# Side-chain substitutions in a nanobody directed at a flavin reductase-like protein

The site on this flavin reductase like domain-containing protein posed a mixed chemical problem. Long, charged side chains lay beside nonpolar patches and exposed backbone, so a binder had to cover hydrophobic surface while satisfying nearby polar groups. All structures and binding outcomes described here were computed rather than measured.

Target sequence: MGMDSQELRRVMGHFATGVTVVTTRDKDGNPSGLTVNAFNSLSINPPLALICIGKAAECYSLFEESGVFAANLLSEEQEELSRRFATKGIEKFAGVKWRKGQNDVPLLDGAIGYIECKIINQYDGGDHTIYIGEIVNATAADDRPLLFFNGRYRRLSRQEE

Starting nanobody: EVQLLESGGGLVQPGGSLRLSCAASGRTISDYNLAWFRQAPGKERELVSEINIGGSTNYADSVKGRFTISRDNSKNTLYLQMNSLKPEDTAVYYCNAADGWTTIDGQYWGQGTLVTVSS

In silico complex, binder last:
């Protein structure tokens, strides 16, 4: 029995997540990336994370080609950046401030955290590929995250005290 | 892939009304979180209203009580009813469809329709 695609999307949207832009590069160092909420911590020893990348993504082939990625954990001020990196067929990096991290992975200015990885394994996941990254560098800032829940970007409620 | 085409823009006096339409083809709009954005000259694009897959709606503060988002799945069309229009509503209005599944790499945009509110 197959689930209806619309119902599956609706139900799965009730699992609130942070939002990342996952960045990678081509062999010449040109940056690429896409918006991903299928990111998770995996292991402390060794330090591992995972991402799920759709096989239809424009930059899909670059993950295996470069063997590296960074998860840029977005701040609540970066909703437009998230929408930008979720849009196909545009020059995603035009006008976007970024710098090189470990292994020349692009790091997008203004994120609340950066998790830089070398890909050590990949697994078939149907219409996605699961990539396992060994974390080679991780940093964070004390700032408020961009959230995604039930088809909408959300923000943490504000506490006065 | 879904293709989106906006229509219904035009010139209207303050206090007037317009109804924008966004006709979709290629895939059914029922699979997407849908939204209207607008961009005034020299400004950043901003969210006006959204309706999620489940039918829940949200509005920018500047348009609450004046604008109503709706969809008609049988016509594969998203609508924005704009009432009590103000000069500050002048902008190009864009339809957006977003597939928010695991990889948020499926946002689709229309070409836009111009709304001008002036006396």
């Amino acid at each position: 029995m197959g689930m209806d695609s619309q119902e599956l999307r609706r139900v799965m949207g009730h699992f609130a997540t942070g939002v990342t832009v996952v960045t990678t590069r081509d062999k010449d160092g040109n940056p690429s990336g896409l918006t991903v909420n299928a990111f998770n911590s995996l292991s402390i020893n060794p330090p591992l994370a995972l991402i799920c990348i759709g096989k239809a993504a424009e930059c899909y082939s670059l993950f295996e080609e470069s063997g590296v990625f960074a998860a840029n954990l977005l701040s609540e001020e970066q909703e437009e950046l998230s929408r930008r990196f979720a849009t196909k067929g545009i020059e995603k990096f035009a006008g976007v401030k970024w710098r090189k991290g470990q292994n020349d992975v692009p790091l997008l200015d203004g994120a609340i955290g950066y998790i830089e990885c070398k890909i050590i394994n990949q697994y078939d996941g149907g219409d996605h590929t699961i990539y396992i990254g060994e974390i080679v560098n991780a940093t964070a800032a004390d700032d408020r995250p961009l959230l995604f829940f039930n088809g909408r970007y959300r923000r943490l409620s504000r506490q006065e005290e | 892939e879904v293709q989106l085409l906006e229509s219904g823009g035009g010139l209207v006096q303050p206090g007037g009304s317009l109804r924008l339409s966004c006709a979709a083809s290629g895939r059914t709009i029922s699979d997407y979180n849908l939204a209207w954005f607008r961009q005034a000259p020299g400004k950043e694009r901003e969210l006006v209203s959204e309706i999620n897959i489940g039918g829940s709606t949200n509005y920018a503060d500047s348009v609450k009580g004046r604008f109503t988002i709706s969809r008609d799945n049988s016509k594969n069309t998203l609508y924005l009813q704009m009432n009590s229009l103000k000069p500050e509503d002048t902008a190009v209005y864009y339809c957006n469809a977003a597939d928010g599944w695991t990889t948020i790499d499926g946002q689709y945009w229309g070409q836009g329709t111009l709304v001008t509110v002036s006396s």

Residues were numbered sequentially along each chain, without an antibody numbering scheme. Every substitution was made in the binder, and each mutant was compared with the reference, the best design up to that point.

## 1. Glutamine 107 to leucine

The glutamine 107 to leucine mutant was predicted to engage the target more strongly than the starting design, and became the reference. In CDR3, both residues packed against target Arg83 and Ala86 and formed a backbone hydrogen bond with Ala86. Leucine probably suited the alanine methyl group and the aliphatic arginine stem better than an amide did.

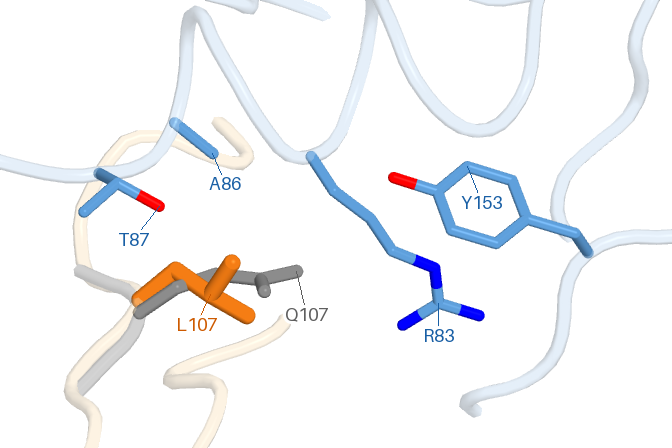
Glutamine 107 to leucine near target Arg83, Ala86, Thr87 and Tyr153, with the old side chain gray, the new one orange and target residues blue. Here and below, any dashes link polar atoms that lie close in one sampled model; some don't hold up in repeat predictions, and the text doesn't count them.

## 2. Asparagine 33 to leucine and isoleucine 104 to glutamine

Engineered into the reference, asparagine 33 to leucine and isoleucine 104 to glutamine greatly loosened predicted binding. Asn33 in CDR1 had rested on target Gly151, while Ile104 in CDR3 had bonded to the Thr35 backbone and packed against Thr35, Asn37 and Phe148. The mutant could not be placed reliably on the target, leaving its contacts and the cause unknown.

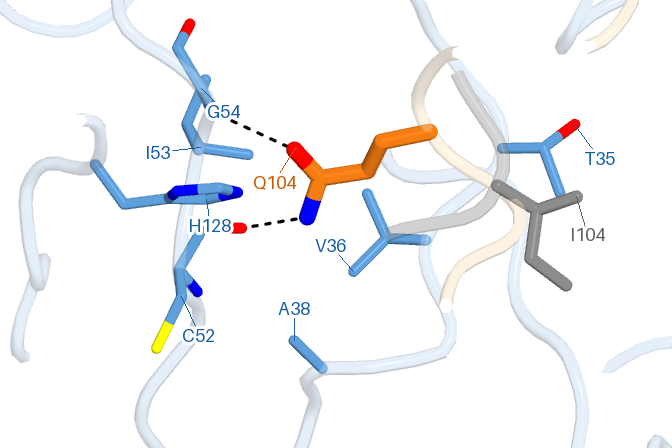
Isoleucine 104 to glutamine near target Thr35, Val36, Ala38 and His128.

## 3. Isoleucine 53 to tyrosine

With isoleucine 53 changed to tyrosine, the binder was expected to bind far worse. This CDR2 isoleucine had packed against target Gln6, Arg9 and Arg10. Tyrosine kept Arg9 and made a backbone hydrogen bond to Gln6, but no longer packed on Gln6 or Arg10. A compact, branched side chain apparently fitted this helix better than a flat ring.

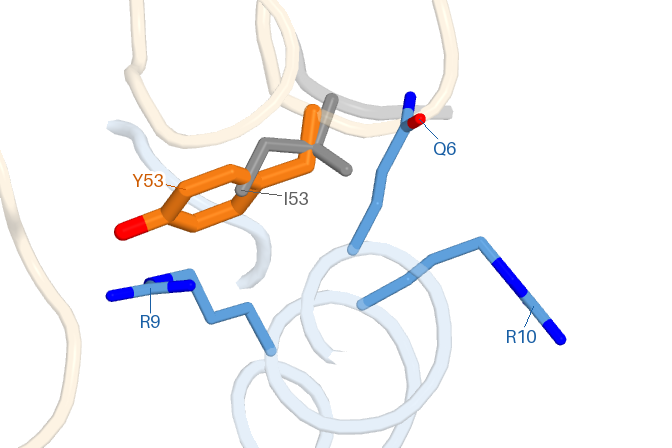
Isoleucine 53 to tyrosine beside target Gln6, Arg9 and Arg10.

## 4. Alanine 98 to phenylalanine and isoleucine 104 to aspartate

With alanine 98 to phenylalanine and isoleucine 104 to aspartate in place, the mutant outperformed the reference in the prediction and replaced it. Ala98 in CDR3 had made no consistent contact, whereas Phe98 reached target Phe148. Residue 104 left Thr35, Asn37 and Phe148, packing instead on target Leu34 and Ile53 and hydrogen-bonding to the target's Gly54 backbone. Binder Asp105 lost its packing on Leu34, and Trp109 its packing on Thr87. The new ring may have taken over the covering of Phe148, although neither substitution was tested alone.

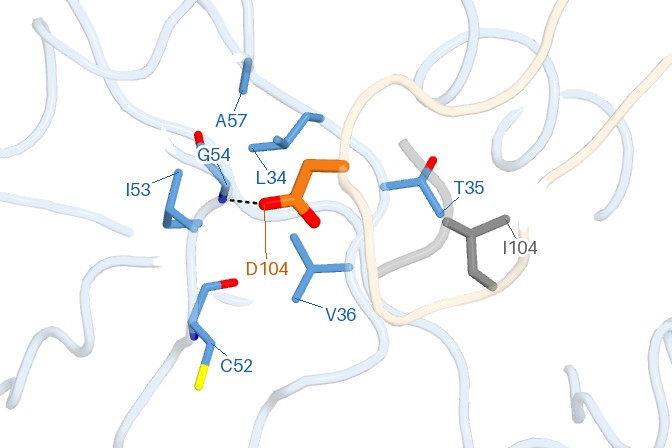
Isoleucine 104 to aspartate near target Leu34, Thr35, Ile53 and Gly54, with the old binder laid onto the new pose.

## 5. Aspartate 31 to proline and asparagine 33 to valine

The mutant combining aspartate 31 to proline and asparagine 33 to valine engaged the modelled target far less strongly than the reference. Asp31 in CDR1 had hydrogen-bonded to target Ser5 and packed on Arg9, whereas proline only lay against Gln6. Val33 retained the Gly151 contact. Binder Ser56 lost its backbone bond to Arg152, and Trp109 regained Thr87. The lost polar contacts were a plausible cause, though either substitution could have contributed.

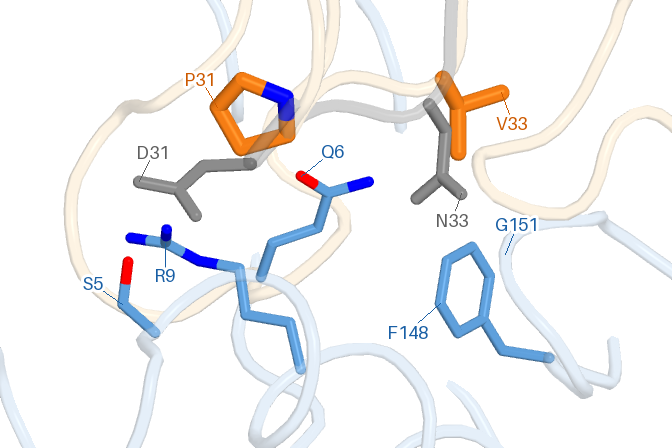
Aspartate 31 to proline and asparagine 33 to valine near target Ser5, Gln6, Arg9 and Gly151.

## 6. Aspartate 105 to arginine and leucine 107 to lysine

Introduced together, aspartate 105 to arginine and leucine 107 to lysine sharply weakened predicted binding. Despite lying near target Glu58, Asp105 in CDR3 had bonded to that residue's backbone, formed a salt bridge with Lys92 and packed on Ala57 and Lys88. Leu107 had covered Arg83 and Ala86. No dependable pose emerged, but added positive charge near the target's lysines and arginine could have been repulsive.

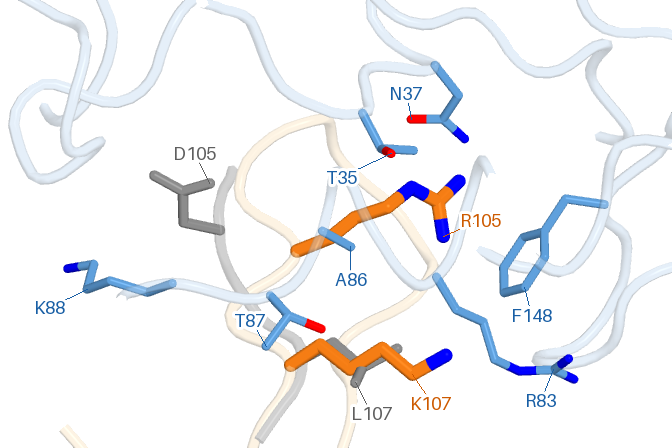
Aspartate 105 to arginine and leucine 107 to lysine, laid onto the earlier design's pose near target Arg83, Ala86 and Lys88.

## 7. Glycine 54 to tyrosine

Changing binder glycine 54 to tyrosine was predicted to make binding much worse. The CDR2 glycine had only grazed target Arg10. Tyrosine packed against it, and an unfavorable approach of binder Arg27 to Arg9 disappeared. These contacts did not explain the loss; the loop may have depended on backbone angles that glycine adopts most easily.

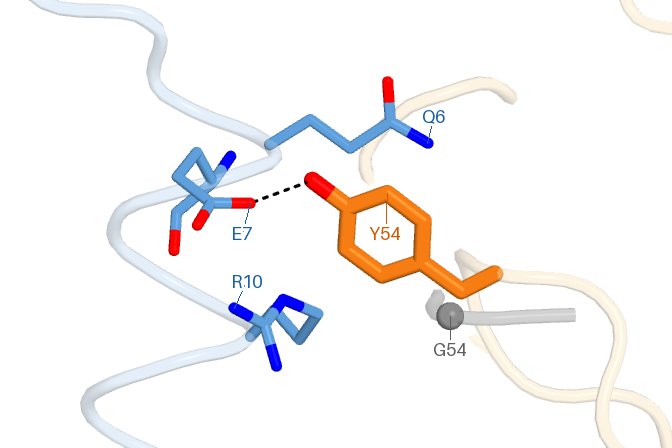
Glycine 54 to tyrosine near target Gln6, Glu7 and Arg10.

## 8. Threonine 102 to asparagine and threonine 103 to asparagine

Carrying threonine 102 to asparagine and threonine 103 to asparagine, the binder surpassed the reference in predicted binding, and both substitutions were carried forward. CDR3 residue 102 kept its backbone bond to target His128. Thr103 had merely brushed His128, but Asn103 packed on Val36 and hydrogen-bonded to Asn37 and to the backbones of target Asn37, Ala38 and Gly54. An amide both donates and accepts hydrogen bonds, which probably suited this exposed backbone, although the pair was tested only together.

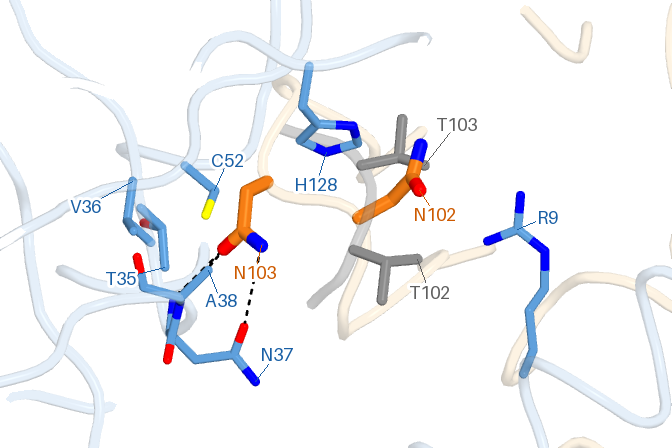
Threonines 102 and 103 to asparagine near target Val36, Asn37, Ala38 and His128.

## 9. Asparagine 33 to threonine and aspartate 99 to tryptophan

The asparagine 33 to threonine, aspartate 99 to tryptophan mutant was computed to engage the target much more weakly than the reference. Thr33 replaced packing on target Gly151 with a hydrogen bond to its backbone. Trp99 in CDR3 packed on Arg9, which aspartate had scarcely reached. Binder Asp104 also gained Ala56 and Ala57, and Leu107 gained Thr87. The added contacts left the loss unexplained, though removing an acid near Arg9 may have mattered.

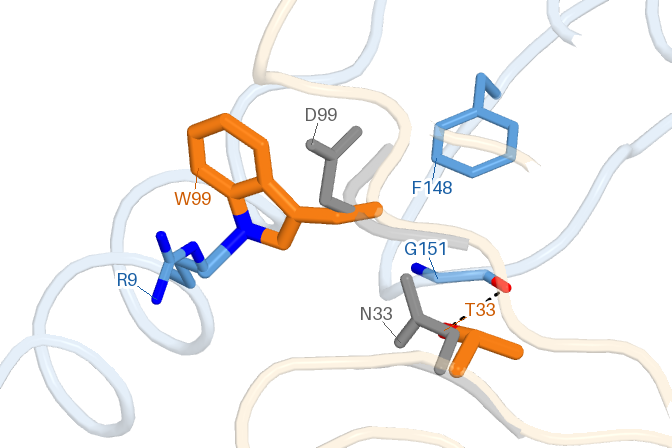
Asparagine 33 to threonine and aspartate 99 to tryptophan near target Arg9, Phe148 and Gly151.

## 10. Asparagine 103 to isoleucine

Engineered into the reference, asparagine 103 to isoleucine loosened predicted binding. Isoleucine packed on target Val19, Thr35, Asn37 and Phe148, but of the asparagine's polar network only a backbone bond to Asn37 remained. Binder Trp109 gained Thr87, while Asp31 lost its bond to the Gln6 backbone. This single substitution suggested that hydrogen bonding was worth more here than nonpolar packing.

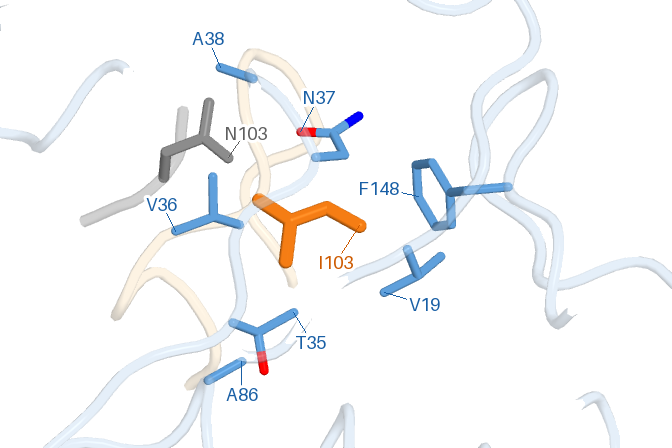
Asparagine 103 to isoleucine near target Val19, Thr35, Asn37 and Phe148.

## 11. Glycine 54 to arginine

When binder glycine 54 became arginine, the binder was expected to bind worse. Like tyrosine, arginine packed against target Arg10, and the neighboring binder Ile53 lost its packing on Gln6. Like charges may have repelled, but the larger loss with neutral tyrosine pointed to a general cost of a bulky side chain in this loop.

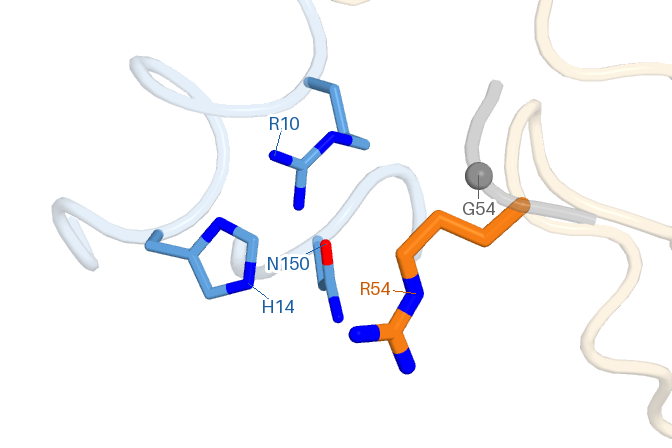
Glycine 54 to arginine near target Arg10, His14 and Asn150.

## 12. Aspartate 31 to glycine and asparagine 103 to valine

With aspartate 31 to glycine and asparagine 103 to valine in place, the mutant underperformed the reference in the prediction. Gly31 gave up hydrogen bonds to target Ser5 and Gln6 and a salt bridge with Arg9. Val103 exchanged the asparagine's hydrogen bonds for packing on Thr35 and Ala86. New contacts of binder Asn102 with His128 and Trp109 with Thr87 apparently did not compensate for the two polar losses, whose shares could not be separated.

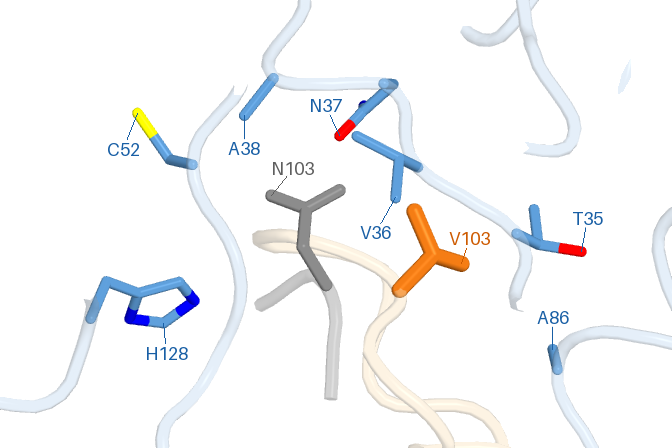
Asparagine 103 to valine near target Thr35, Asn37, Ala38 and Ala86.

## 13. Glycine 100 to isoleucine and asparagine 102 to histidine

The mutant bearing glycine 100 to isoleucine and asparagine 102 to histidine was predicted to engage the target about as strongly as the reference, which was retained. Gly100 in CDR3 had just skimmed target Asn37 and Phe148, whereas isoleucine packed on both and on Val19 and Thr35. His102 kept the backbone bond to His128 and added packing and a hydrogen bond with Arg9. Binder Asp104 gained Ala56 and Ala57. Why these additions brought no benefit was unclear.

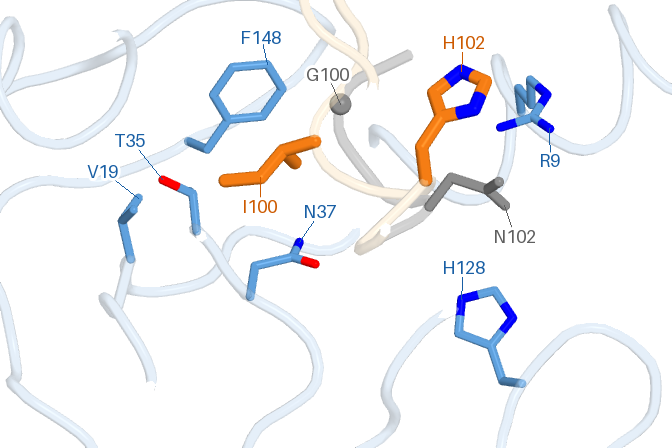
Glycine 100 to isoleucine and asparagine 102 to histidine near target Arg9, Asn37, His128 and Phe148.

## 14. Serine 56 to proline

Placed in the reference, serine 56 to proline greatly loosened modelled binding. This CDR2 serine had hydrogen-bonded to target Arg152 through both backbone and side chain, whereas proline hardly contacted it. Binder Asp31 also lost its bond to Gln6, while Trp109 gained one to Thr87. Proline has no hydroxyl and restricts the backbone, which probably dismantled this polar anchor.

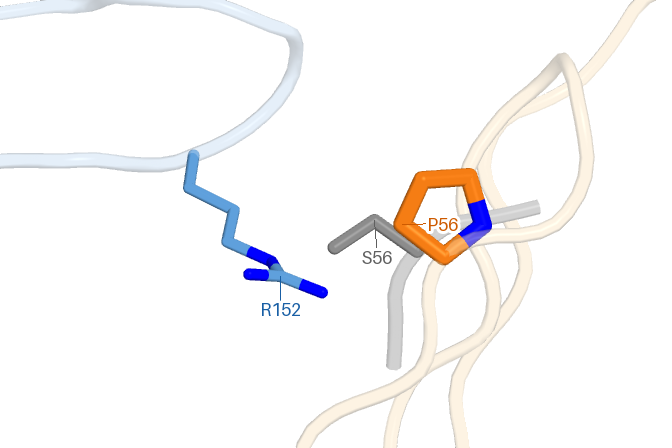
Serine 56 to proline beside target Arg152.

## 15. Glycine 100 to asparagine and leucine 107 to tryptophan

After glycine 100 to asparagine and leucine 107 to tryptophan, the binder was predicted to bind far worse. Asn100 left target Asn37 and Phe148 for a hydrogen bond to the Arg9 backbone, and binder Asp99 gained packing on Arg9. Trp107 kept leucine's contacts with Arg83 and Ala86 and extended to Tyr153. Crowding or loop strain was possible, but the contacts identified neither a cause nor the substitution responsible.

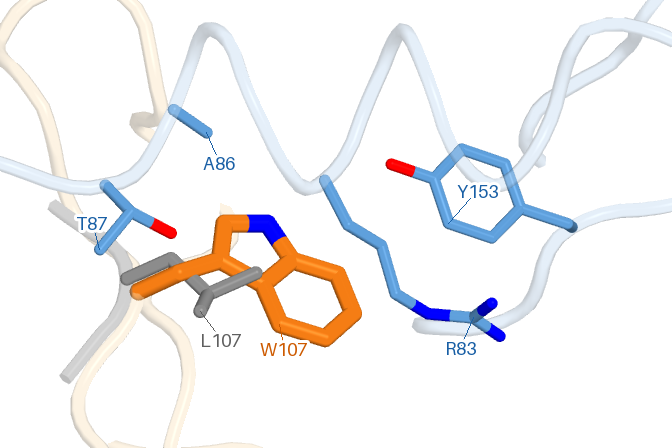
Leucine 107 to tryptophan near target Arg83, Ala86, Thr87 and Tyr153.

## The resulting design

Mutant 8 was the best overall, with a confidently modelled interface and far better predicted binding than the starting design. It carried Phe98, Asn102, Asn103, Asp104 and Leu107, all in CDR3.

Final nanobody: EVQLLESGGGLVQPGGSLRLSCAASGRTISDYNLAWFRQAPGKERELVSEINIGGSTNYADSVKGRFTISRDNSKNTLYLQMNSLKPEDTAVYYCNAFDGWNNDDGLYWGQGTLVTVSS

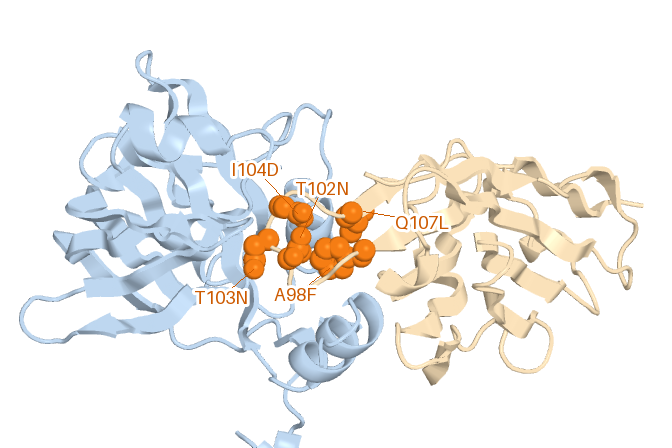
The final complex, with the target pale blue, the binder pale orange and side chains that differ from the start as orange spheres.

## What the predictions favored

The predictions favored a CDR3 that matched each patch chemically. Leu107 suited target Arg83 and Ala86, while Asn103 supplied hydrogen bonds around Asn37 and Ala38. Phe98 against target Phe148 was favored together with Asp104, and Asp105 paired with Lys92. Trp101, which was never varied, covered target Leu8, Arg9 and Met12.

Outside CDR3, the favored design held the target's N-terminal helix with acidic Asp31 and branched Ile53, kept glycine at binder position 54, and met target Arg152 with the Ser56 hydroxyl and the unvaried Glu50 carboxylate. Every mutant that replaced binder Asn33 fared far worse, though always alongside another substitution.

The changes to avoid, by these predictions, were tyrosine at 53, bulky residues at 54, proline at 56, aliphatic residues at 103, and positive charges placed together at 105 and 107. Additional contacts alone were a poor guide, especially when they displaced well-matched hydrogen bonds.